# Reshaping a nanobody against a methyltransferase

The starting design is a nanobody that lies across the β-strands of a methyltransferase, with its third binding loop, CDR3, running along one strand.

Target: MHLPEYERLITALAERVAPGGVLVLSDAVDLTSDRTPDSPYTSVMRAMWRGLRSTIGTDVSWVPSYPHLLRGAGLGPVAAEIHVPPLQPGSPISRFWADTWERSRQAMVATGLVDDAAVDAAVRYLGSDACAALSAGMLTVWGWKPEEDPAVGS

Starting nanobody: QVQLQESGGGLVQAGGSLRLSCAASGNTDDILVMGWYRQAPGKEREFVAGIVRETNIHYADSVKGRFTISRDNAKNTVYLQMNSLKPEDTAVYYCAVILRGFGVVRNSYDYWGQGTQVTVSS

Predicted structure:
Amino acid sequence: MHLPEYERLITALAERVAPGGVLVLSDAVDLTSDRTPDSPYTSVMRAMWRGLRSTIGTDVSWVPSYPHLLRGAGLGPVAAEIHVPPLQPGSPISRFWADTWERSRQAMVATGLVDDAAVDAAVRYLGSDACAALSAGMLTVWGWKPEEDPAVGS
Amino acid sequence: QVQLQESGGGLVQAGGSLRLSCAASGNTDDILVMGWYRQAPGKEREFVAGIVRETNIHYADSVKGRFTISRDNAKNTVYLQMNSLKPEDTAVYYCAVILRGFGVVRNSYDYWGQGTQVTVSS
Repeated sequence: MHLPEYERLITALAERVAPGGVLVLSDAVDLTSDRTPDSPYTSVMRAMWRGLRSTIGTDVSWVPSYPHLLRGAGLGPVAAEIHVPPLQPGSPISRFWADTWERSRQAMVATGLVDDAAVDAAVRYLGSDACAALSAGMLTVWGWKPEEDPAVGS
Repeated sequence: QVQLQESGGGLVQAGGSLRLSCAASGNTDDILVMGWYRQAPGKEREFVAGIVRETNIHYADSVKGRFTISRDNAKNTVYLQMNSLKPEDTAVYYCAVILRGFGVVRNSYDYWGQGTQVTVSS
């Protein structure tokens, strides 16, 4: 999905928010995989992002534009946060990635960047003491809808 | 699943104060937004106040300066301190939450409480 399509989608979503309500968008943003030494984790993350683009057409590189898009749709105030958890054996984020890779395995392998063995090795890596990196983050963006509409002066 | 329970409502004279609480239980780790809405008889439910985390706060114009929302994430509880109450603040007050998560798109609240009555007499 290209930027103009995101603008239309977010505008449509904003129109459905009740006056005084809030629009919340949460999605992945990977600021760390390319800044971390190569590992079983970084290899499968590249494959996962490539496979996601190929199957649903979403390019996570647009996610950082969400605050701008919310303001453009008339929402305000707009704010954002990024949560970047450490990868740790047995942690919720490690389980989340293992589950996500299992659901995306076919698309990941289809990229040619990893095979099934590489995905399995990455899952084992997440459970090992060698696992010592920051995860891809979750960007959460929100914008409040003005209460005002044709009921002027309310 | 998240369950919400409001408390602290009651009858108060105009100019008085009340403090509402709403405790969240269940799968609370992903609660992002907590908010207060109210509904007077014969009227639609309207926004009162909302808070994201502990510091990003938004108020309806009608309550700015009189109401204060706050949140204790350790207790999964949101509060509404209502000062300088007016008869027009009479309503059932509801708390509601929005959850975060990967791929989450929310333009309405995910869970709502049962409500607590606030009555402000002249």

The structures and binding effects described here are computed predictions, not bench measurements. Numbering is sequential along each chain, with no antibody scheme.

The CDR3 backbone hydrogen-bonds to target Val24 and Ser26, while the loop's Phe102 rests among target Ala28, Ile93, Phe96 and Met138. CDR1, CDR2 and the framework cover target Trp142 and Trp144, and the nanobody's Arg53 and Arg100 form salt bridges with target Glu81.

Each mutant carries several swaps in the nanobody and is compared with the parent, the best design so far.

## 1. Gly101 and Asn107

Does the nanobody hold on more tightly with leucine in place of Gly101 and threonine in place of Asn107? Seemingly yes, by prediction.

Asn107 only grazed the target, whereas threonine packs against target Leu13, Arg16 and Val17, plausibly helped by its methyl group. Leu101 makes little contact, and Val104 loses a backbone hydrogen bond. Threonine looks the likelier contributor, but neither swap is tested alone. Both carry forward.

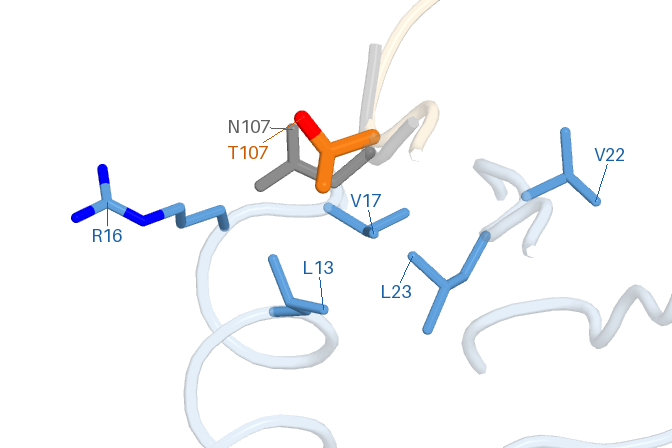
Threonine (orange) in place of Asn107 (gray), with target Leu13, Arg16 and Val17 in blue. Only one of the repeated predictions is pictured each time, with dashes for its possible hydrogen bonds; only those that persist from model to model count as bonds in the text.

## 2. His58 and Val105

Would asparagine in place of His58 and isoleucine in place of Val105 help or hurt? Neither, really: predicted binding is similar.

Asn58 keeps histidine's contact with target Trp144 but not Pro77. Ile105 meets the same target Leu13 and Leu25 as valine, so its extra carbon finds no new partner. The parent stays.

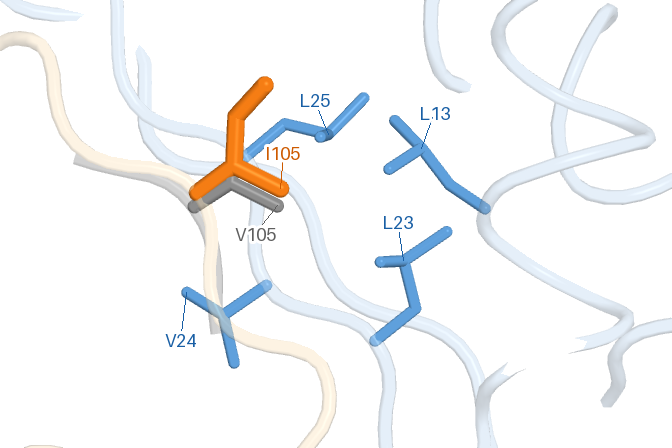
Isoleucine in place of Val105, with target Leu13 and Leu25.

## 3. Val33, Gly50 and Leu101

Would leucine in place of Val33, serine in place of Gly50 and tryptophan in place of Leu101 improve on the parent? No, it is a predicted setback.

Trp101 reaches target His83, Pro85 and Met138, while Leu33 and Ser50 touch target Trp144. However, Asn56 loses its hold on target Trp142, and Leu32 leaves target Val24. The added bulk may disturb the existing fit.

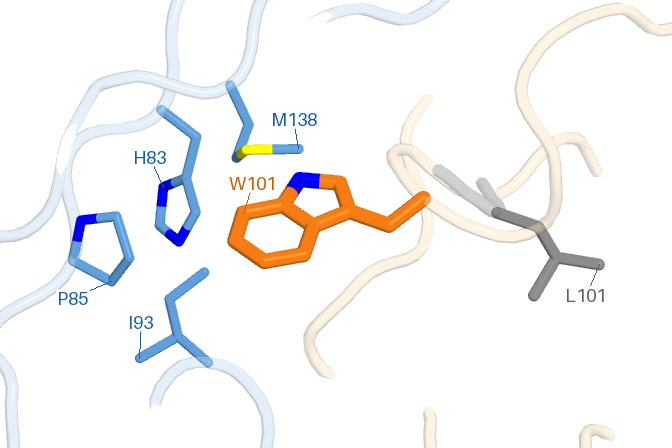
Tryptophan in place of Leu101, with target His83, Pro85 and Met138.

## 4. Asn56, His58 and Gly103

Is the grip tighter with serine in place of Asn56, asparagine in place of His58 and leucine in place of Gly103? The prediction says yes.

Gly103 offered only backbone. Leucine still hydrogen-bonds to target Ser26 and adds packing against Asp27, Ala28 and Phe96, probably filling space that glycine left empty. In CDR2, Ser56 preserves the hydrogen bonds to both target tryptophans, and Asn58 stays on Trp144. All three swaps join the parent.

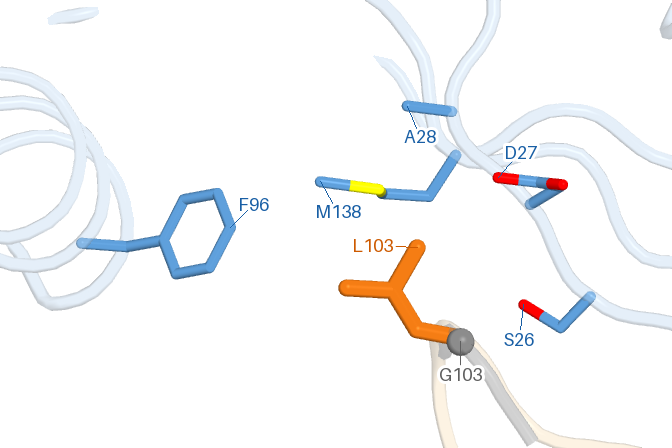
Leucine in place of Gly103, with target Ser26, Asp27, Ala28 and Phe96.

## 5. Gly50, Phe102 and Leu103

Would asparagine in place of Gly50, leucine in place of Phe102 and valine in place of Leu103 help or hurt? They are predicted to hurt badly.

No reliable binding arrangement emerges, so there are no new contacts to read. Shrinking two neighbouring hydrophobic residues may undermine the packing around target Phe96 and Met138.

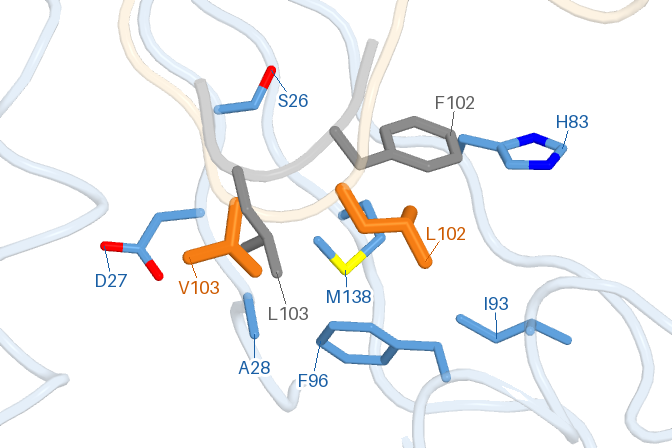
Valine in place of Leu103 and leucine in place of Phe102, with target Phe96 and Met138.

## 6. Leu32, Arg53 and Leu101

Would valine in place of Leu32, tyrosine in place of Arg53 and asparagine in place of Leu101 make a better binder? No, the computed setback is large.

Tyr53 hydrogen-bonds to target Thr140, but a neutral ring cannot replace the salt bridge to Glu81. The shorter Val32 trades target Val24 and Trp142 for Thr140, and Asn101 remains peripheral. Lost charge pairing and lost packing may both matter.

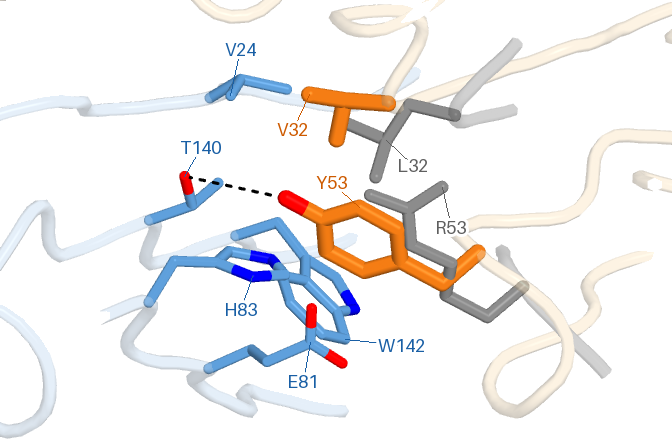
Tyrosine in place of Arg53 and valine in place of Leu32, with target Val24, Glu81 and Trp142.

## 7. Arg53 and Ile98

Does the mutant with lysine in place of Arg53 and phenylalanine in place of Ile98 hold on more tightly? Seemingly not; its modelled grip loosens sharply.

Lysine keeps the salt bridge to target Glu81, and Phe98, like isoleucine, hardly meets the target. Further along CDR3, however, backbone hydrogen bonds to target Val24 and Ser26 disappear. Perhaps the bulky ring shifts the loop.

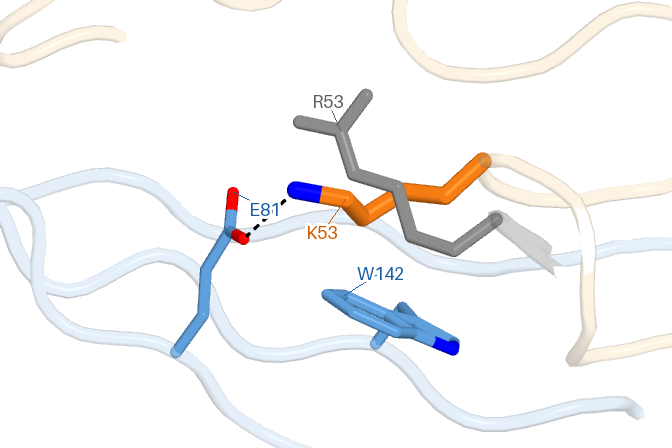
Lysine in place of Arg53, with target Glu81 and Trp142.

## 8. Ile98, Phe102 and Val104

Would phenylalanine in place of Ile98 and asparagine in place of both Phe102 and Val104 help or hurt? Hurt, and greatly, by prediction.

Asn102 gives up the ring's packing on target His83 and Met138, and Asn104 loses the backbone bond to target Ser26. Phe98 gains contact with target Val22, but the more polar loop seems poorly suited to this largely hydrophobic surface.

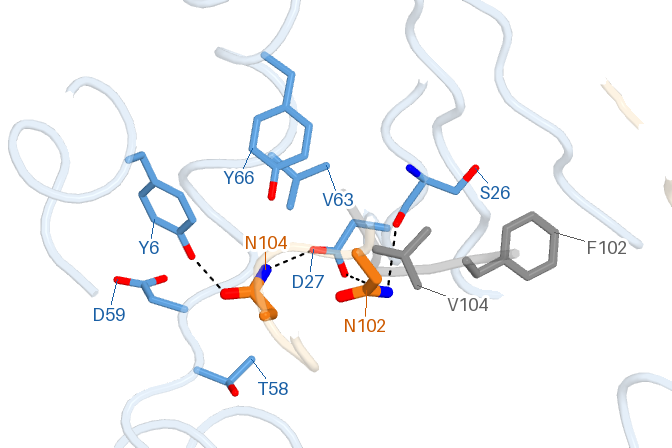
Asparagines in place of Phe102 and Val104, with target Ser26 and Asp27 and the parent laid onto the new pose.

## 9. Asn58, Arg106 and Tyr109

Would valine in place of Asn58, glycine in place of Arg106 and tryptophan in place of Tyr109 be an upgrade? No, predicted binding falls steeply.

Val58 adds contact with target Pro77, Gly106 keeps the backbone bond to target Val24, and Trp109 finds no lasting partner. Leu103 loses its bond to target Ser26, but the contacts hardly explain so large a drop. Glycine may make the loop too flexible.

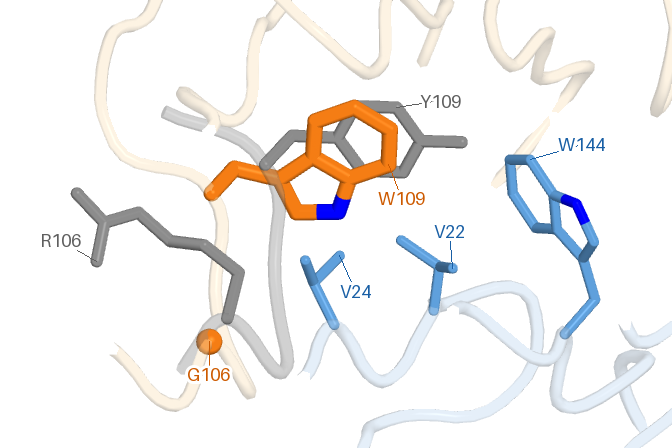
Glycine in place of Arg106 and tryptophan in place of Tyr109, with target Val22, Val24 and Trp144.

## 10. Phe102, Leu103 and Tyr109

Does the hold tighten with aspartate in place of Phe102, isoleucine in place of Leu103 and serine in place of Tyr109? Seemingly not; it is predicted to be far weaker.

Asp102 puts a charge against the target's nonpolar Met138. Ile103, branching closer to the backbone, only skims target Asp27 and Ala28 and misses Phe96, suggesting that shape matters here. Ser109 makes no stable contact.

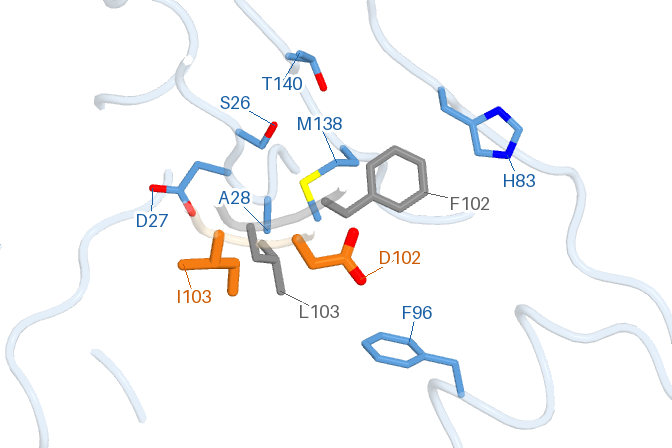
Isoleucine in place of Leu103 and aspartate in place of Phe102, with target Asp27, Phe96 and Met138.

## 11. Ser56 and Phe102

Would aspartate in place of Ser56 and leucine in place of Phe102 help or hurt? They hurt the modelled interaction.

Asp56 keeps a hydrogen bond to target Trp142 but loses the packing there and the bond to Trp144. Leu102 stays on target Met138 and exchanges His83 for Phe96, so it may be a partial substitute for the ring.

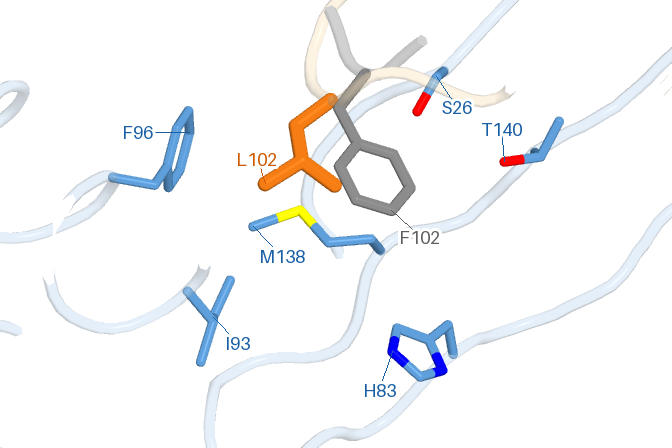
Leucine in place of Phe102, with target His83, Phe96 and Met138.

## 12. Ser56, Arg100 and Val105

Would tyrosine in place of Ser56, lysine in place of Arg100 and asparagine in place of Val105 improve on the parent? Yes, it is a predicted improvement.

Tyr56 gives up serine's hydrogen bonds and spreads over target Ala79 and Trp142. Lys100 forms a salt bridge with target Glu81, which the parent's Arg100 only brushed. Asn105 leaves target Leu13 but keeps Leu25, and its amide bonds to the Ser26 backbone, something valine's side chain cannot do. Any of these could contribute, and all carry forward.

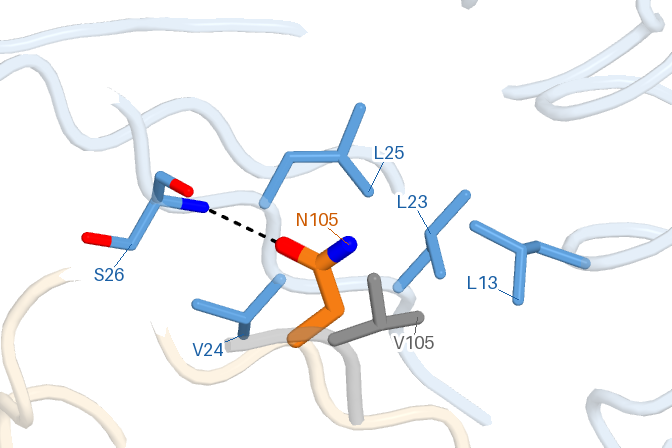
Asparagine in place of Val105, with target Leu13, Leu25 and Ser26.

## 13. Leu32, Asn105 and Thr107

Is the grip tighter with phenylalanine in place of Leu32 and valine in place of both Asn105 and Thr107? Seemingly not; the computed grip loosens.

Phe32 adds contacts with target Glu81 and Thr140. Val105 regains target Leu13 but forfeits the side-chain bond to Ser26, while Val107 slips off that same leucine. The extra hydrophobic surface may not repay the loss of two polar groups.

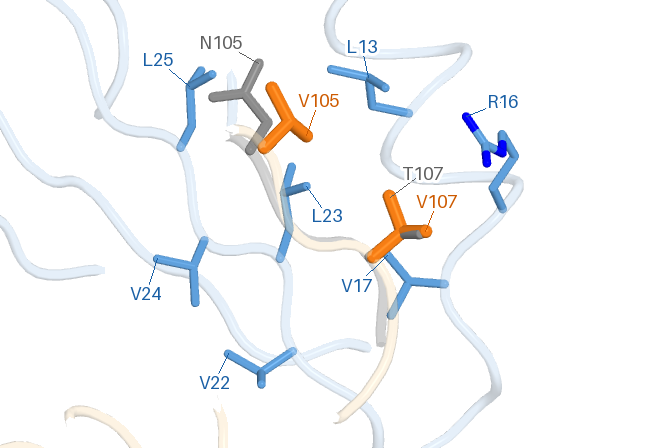
Valines in place of Thr107 and Asn105, with target Leu13, Arg16, Val17 and Leu25.

## 14. Lys100 and Leu101

Would glycine in place of Lys100 and isoleucine in place of Leu101 help or hurt? Neither, according to the prediction.

Position 100 loses its salt bridge to target Glu81, and position 101 its backbone bond to target Ser26. Both appear dispensable, the bridge perhaps because Arg53 also pairs with that glutamate. The parent is kept.

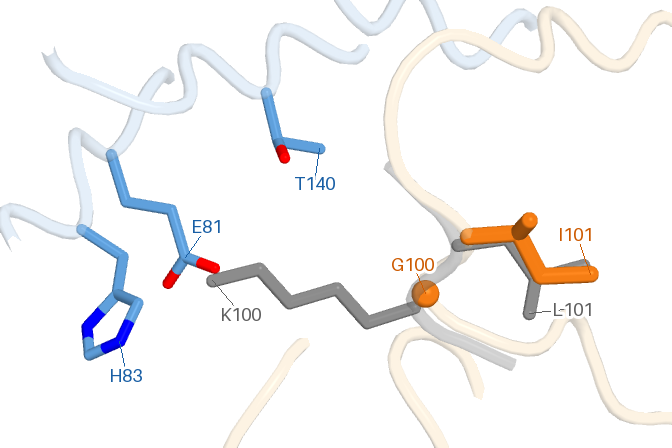
Glycine in place of Lys100 and isoleucine in place of Leu101, with target Glu81, His83 and Thr140.

## 15. Leu32, Phe102 and Tyr109

Would serine in place of Leu32, tyrosine in place of Phe102 and isoleucine in place of Tyr109 give a better design? No, it is a major predicted setback.

This mutant cannot be placed on the target with confidence. Serine may be too small and polar to cover target Val24 and Trp142, and tyrosine's hydroxyl may sit badly near target Phe96 and Met138. The ring that rested on target Val22 is also gone.

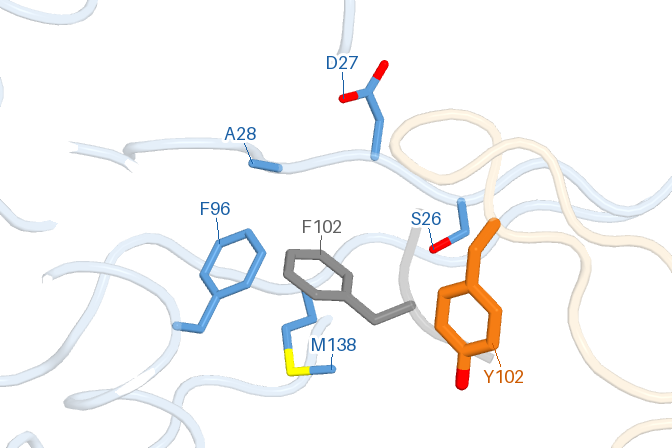
Tyrosine in place of Phe102, laid onto the parent's pose, with target Ala28, Phe96 and Met138.

## 16. Gly50, Leu101 and Leu103

Does the nanobody hold more firmly with serine in place of Gly50, tyrosine in place of Leu101 and alanine in place of Leu103? Seemingly not; its expected hold is much looser.

Ser50 gains a hydrogen bond to target Trp144, but positions 101 and 103 both lose theirs to target Ser26. Alanine also appears too short to reproduce leucine's packing on target Asp27 and Phe96.

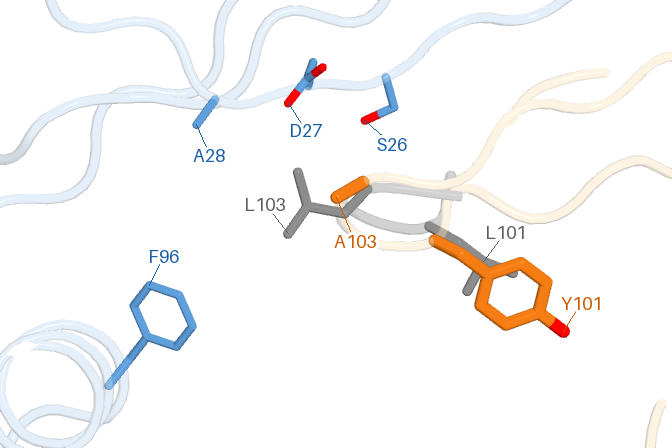
Alanine in place of Leu103 and tyrosine in place of Leu101, with target Ser26, Asp27 and Phe96.

## 17. Asn58, Ile98 and Phe102

Would threonine in place of Asn58, phenylalanine in place of Ile98 and tyrosine in place of Phe102 help or hurt? They hurt predicted binding severely.

The complex is too uncertain to interpret. In the parent, Asn58 rests on target Pro77 and Trp144, Ile98 on target Val24, and Phe102 in the hydrophobic patch. Both aromatic swaps featured in earlier large losses, which casts suspicion on them without isolating either.

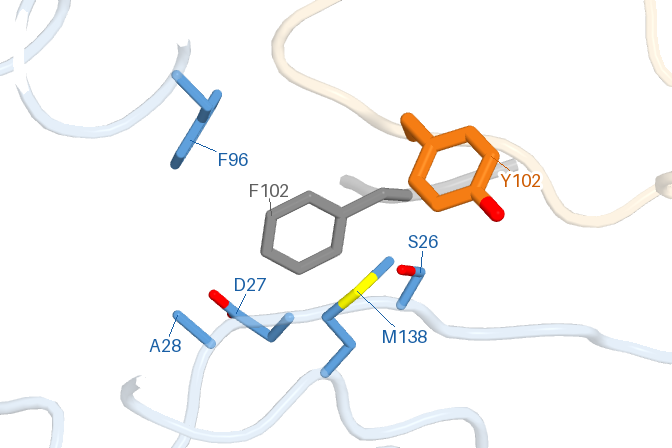
Tyrosine in place of Phe102, overlaid on the parent's pose, with target Ser26, Phe96 and Met138.

## 18. Tyr56 and Leu103

Would phenylalanine in place of Tyr56 and glutamate in place of Leu103 improve on the parent? No, it is a computed step back.

Phe56 broadens its contacts to include target Pro77, Val78 and Trp144. Glu103 keeps the backbone bond to target Ser26 but leaves Phe96 and brings a negative charge near Asp27. That repulsion plausibly outweighs the added packing.

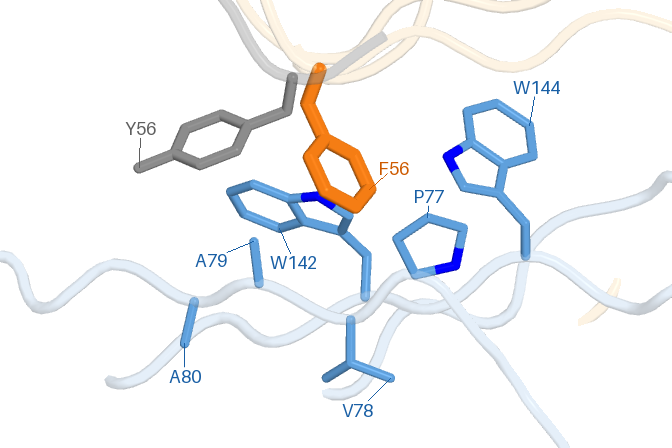
Phenylalanine in place of Tyr56, with target Pro77, Ala79, Trp142 and Trp144.

## What this target wants

The best design is mutant 12: QVQLQESGGGLVQAGGSLRLSCAASGNTDDILVMGWYRQAPGKEREFVAGIVRETYINYADSVKGRFTISRDNAKNTVYLQMNSLKPEDTAVYYCAVILKLFLVNRTSYDYWGQGTQVTVSS

Relative to the start, it carries Tyr56, Asn58, Lys100, Leu101, Leu103, Asn105 and Thr107. It is predicted to bind far better, with a confidently modelled interface.

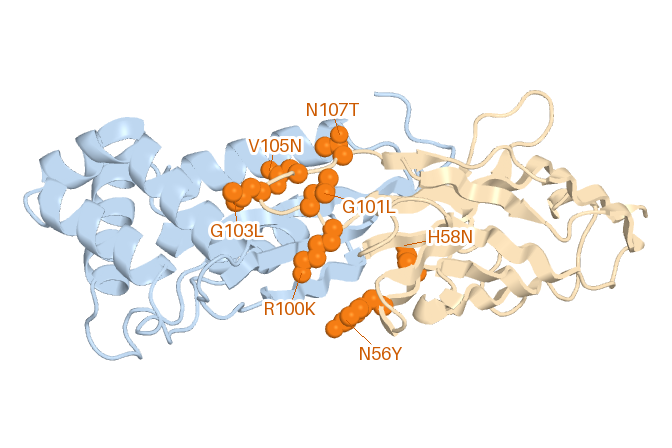
The final complex, with the target pale blue, the nanobody pale orange and the changed side chains as orange spheres.

Because the swaps came in groups, each position's preference is an inference. The predictions favor a CDR3 that hydrogen-bonds along target Val24 and Ser26 while presenting phenylalanine at 102 and leucine at 103 to the patch around target Phe96. Small polar residues that can also pack, Asn105 and Thr107, suit the region around target Leu25 and the nearby helix.

Elsewhere, they favor Arg53 opposite target Glu81, a medium-sized hydrophobic residue at 32, and Tyr56 and Asn58 over the target's two tryptophans. Positions 100 and 101 tolerate some change.

They argue against a negative charge near target Asp27, smaller or more polar residues at 102, short or β-branched ones at 103, and phenylalanine at 98. Mutants replacing Gly50, Arg106 or Tyr109 also fare worse. Above all, the predictions discourage gaining new contacts at the expense of CDR3's hydrophobic packing and its hydrogen bonds along the target strand.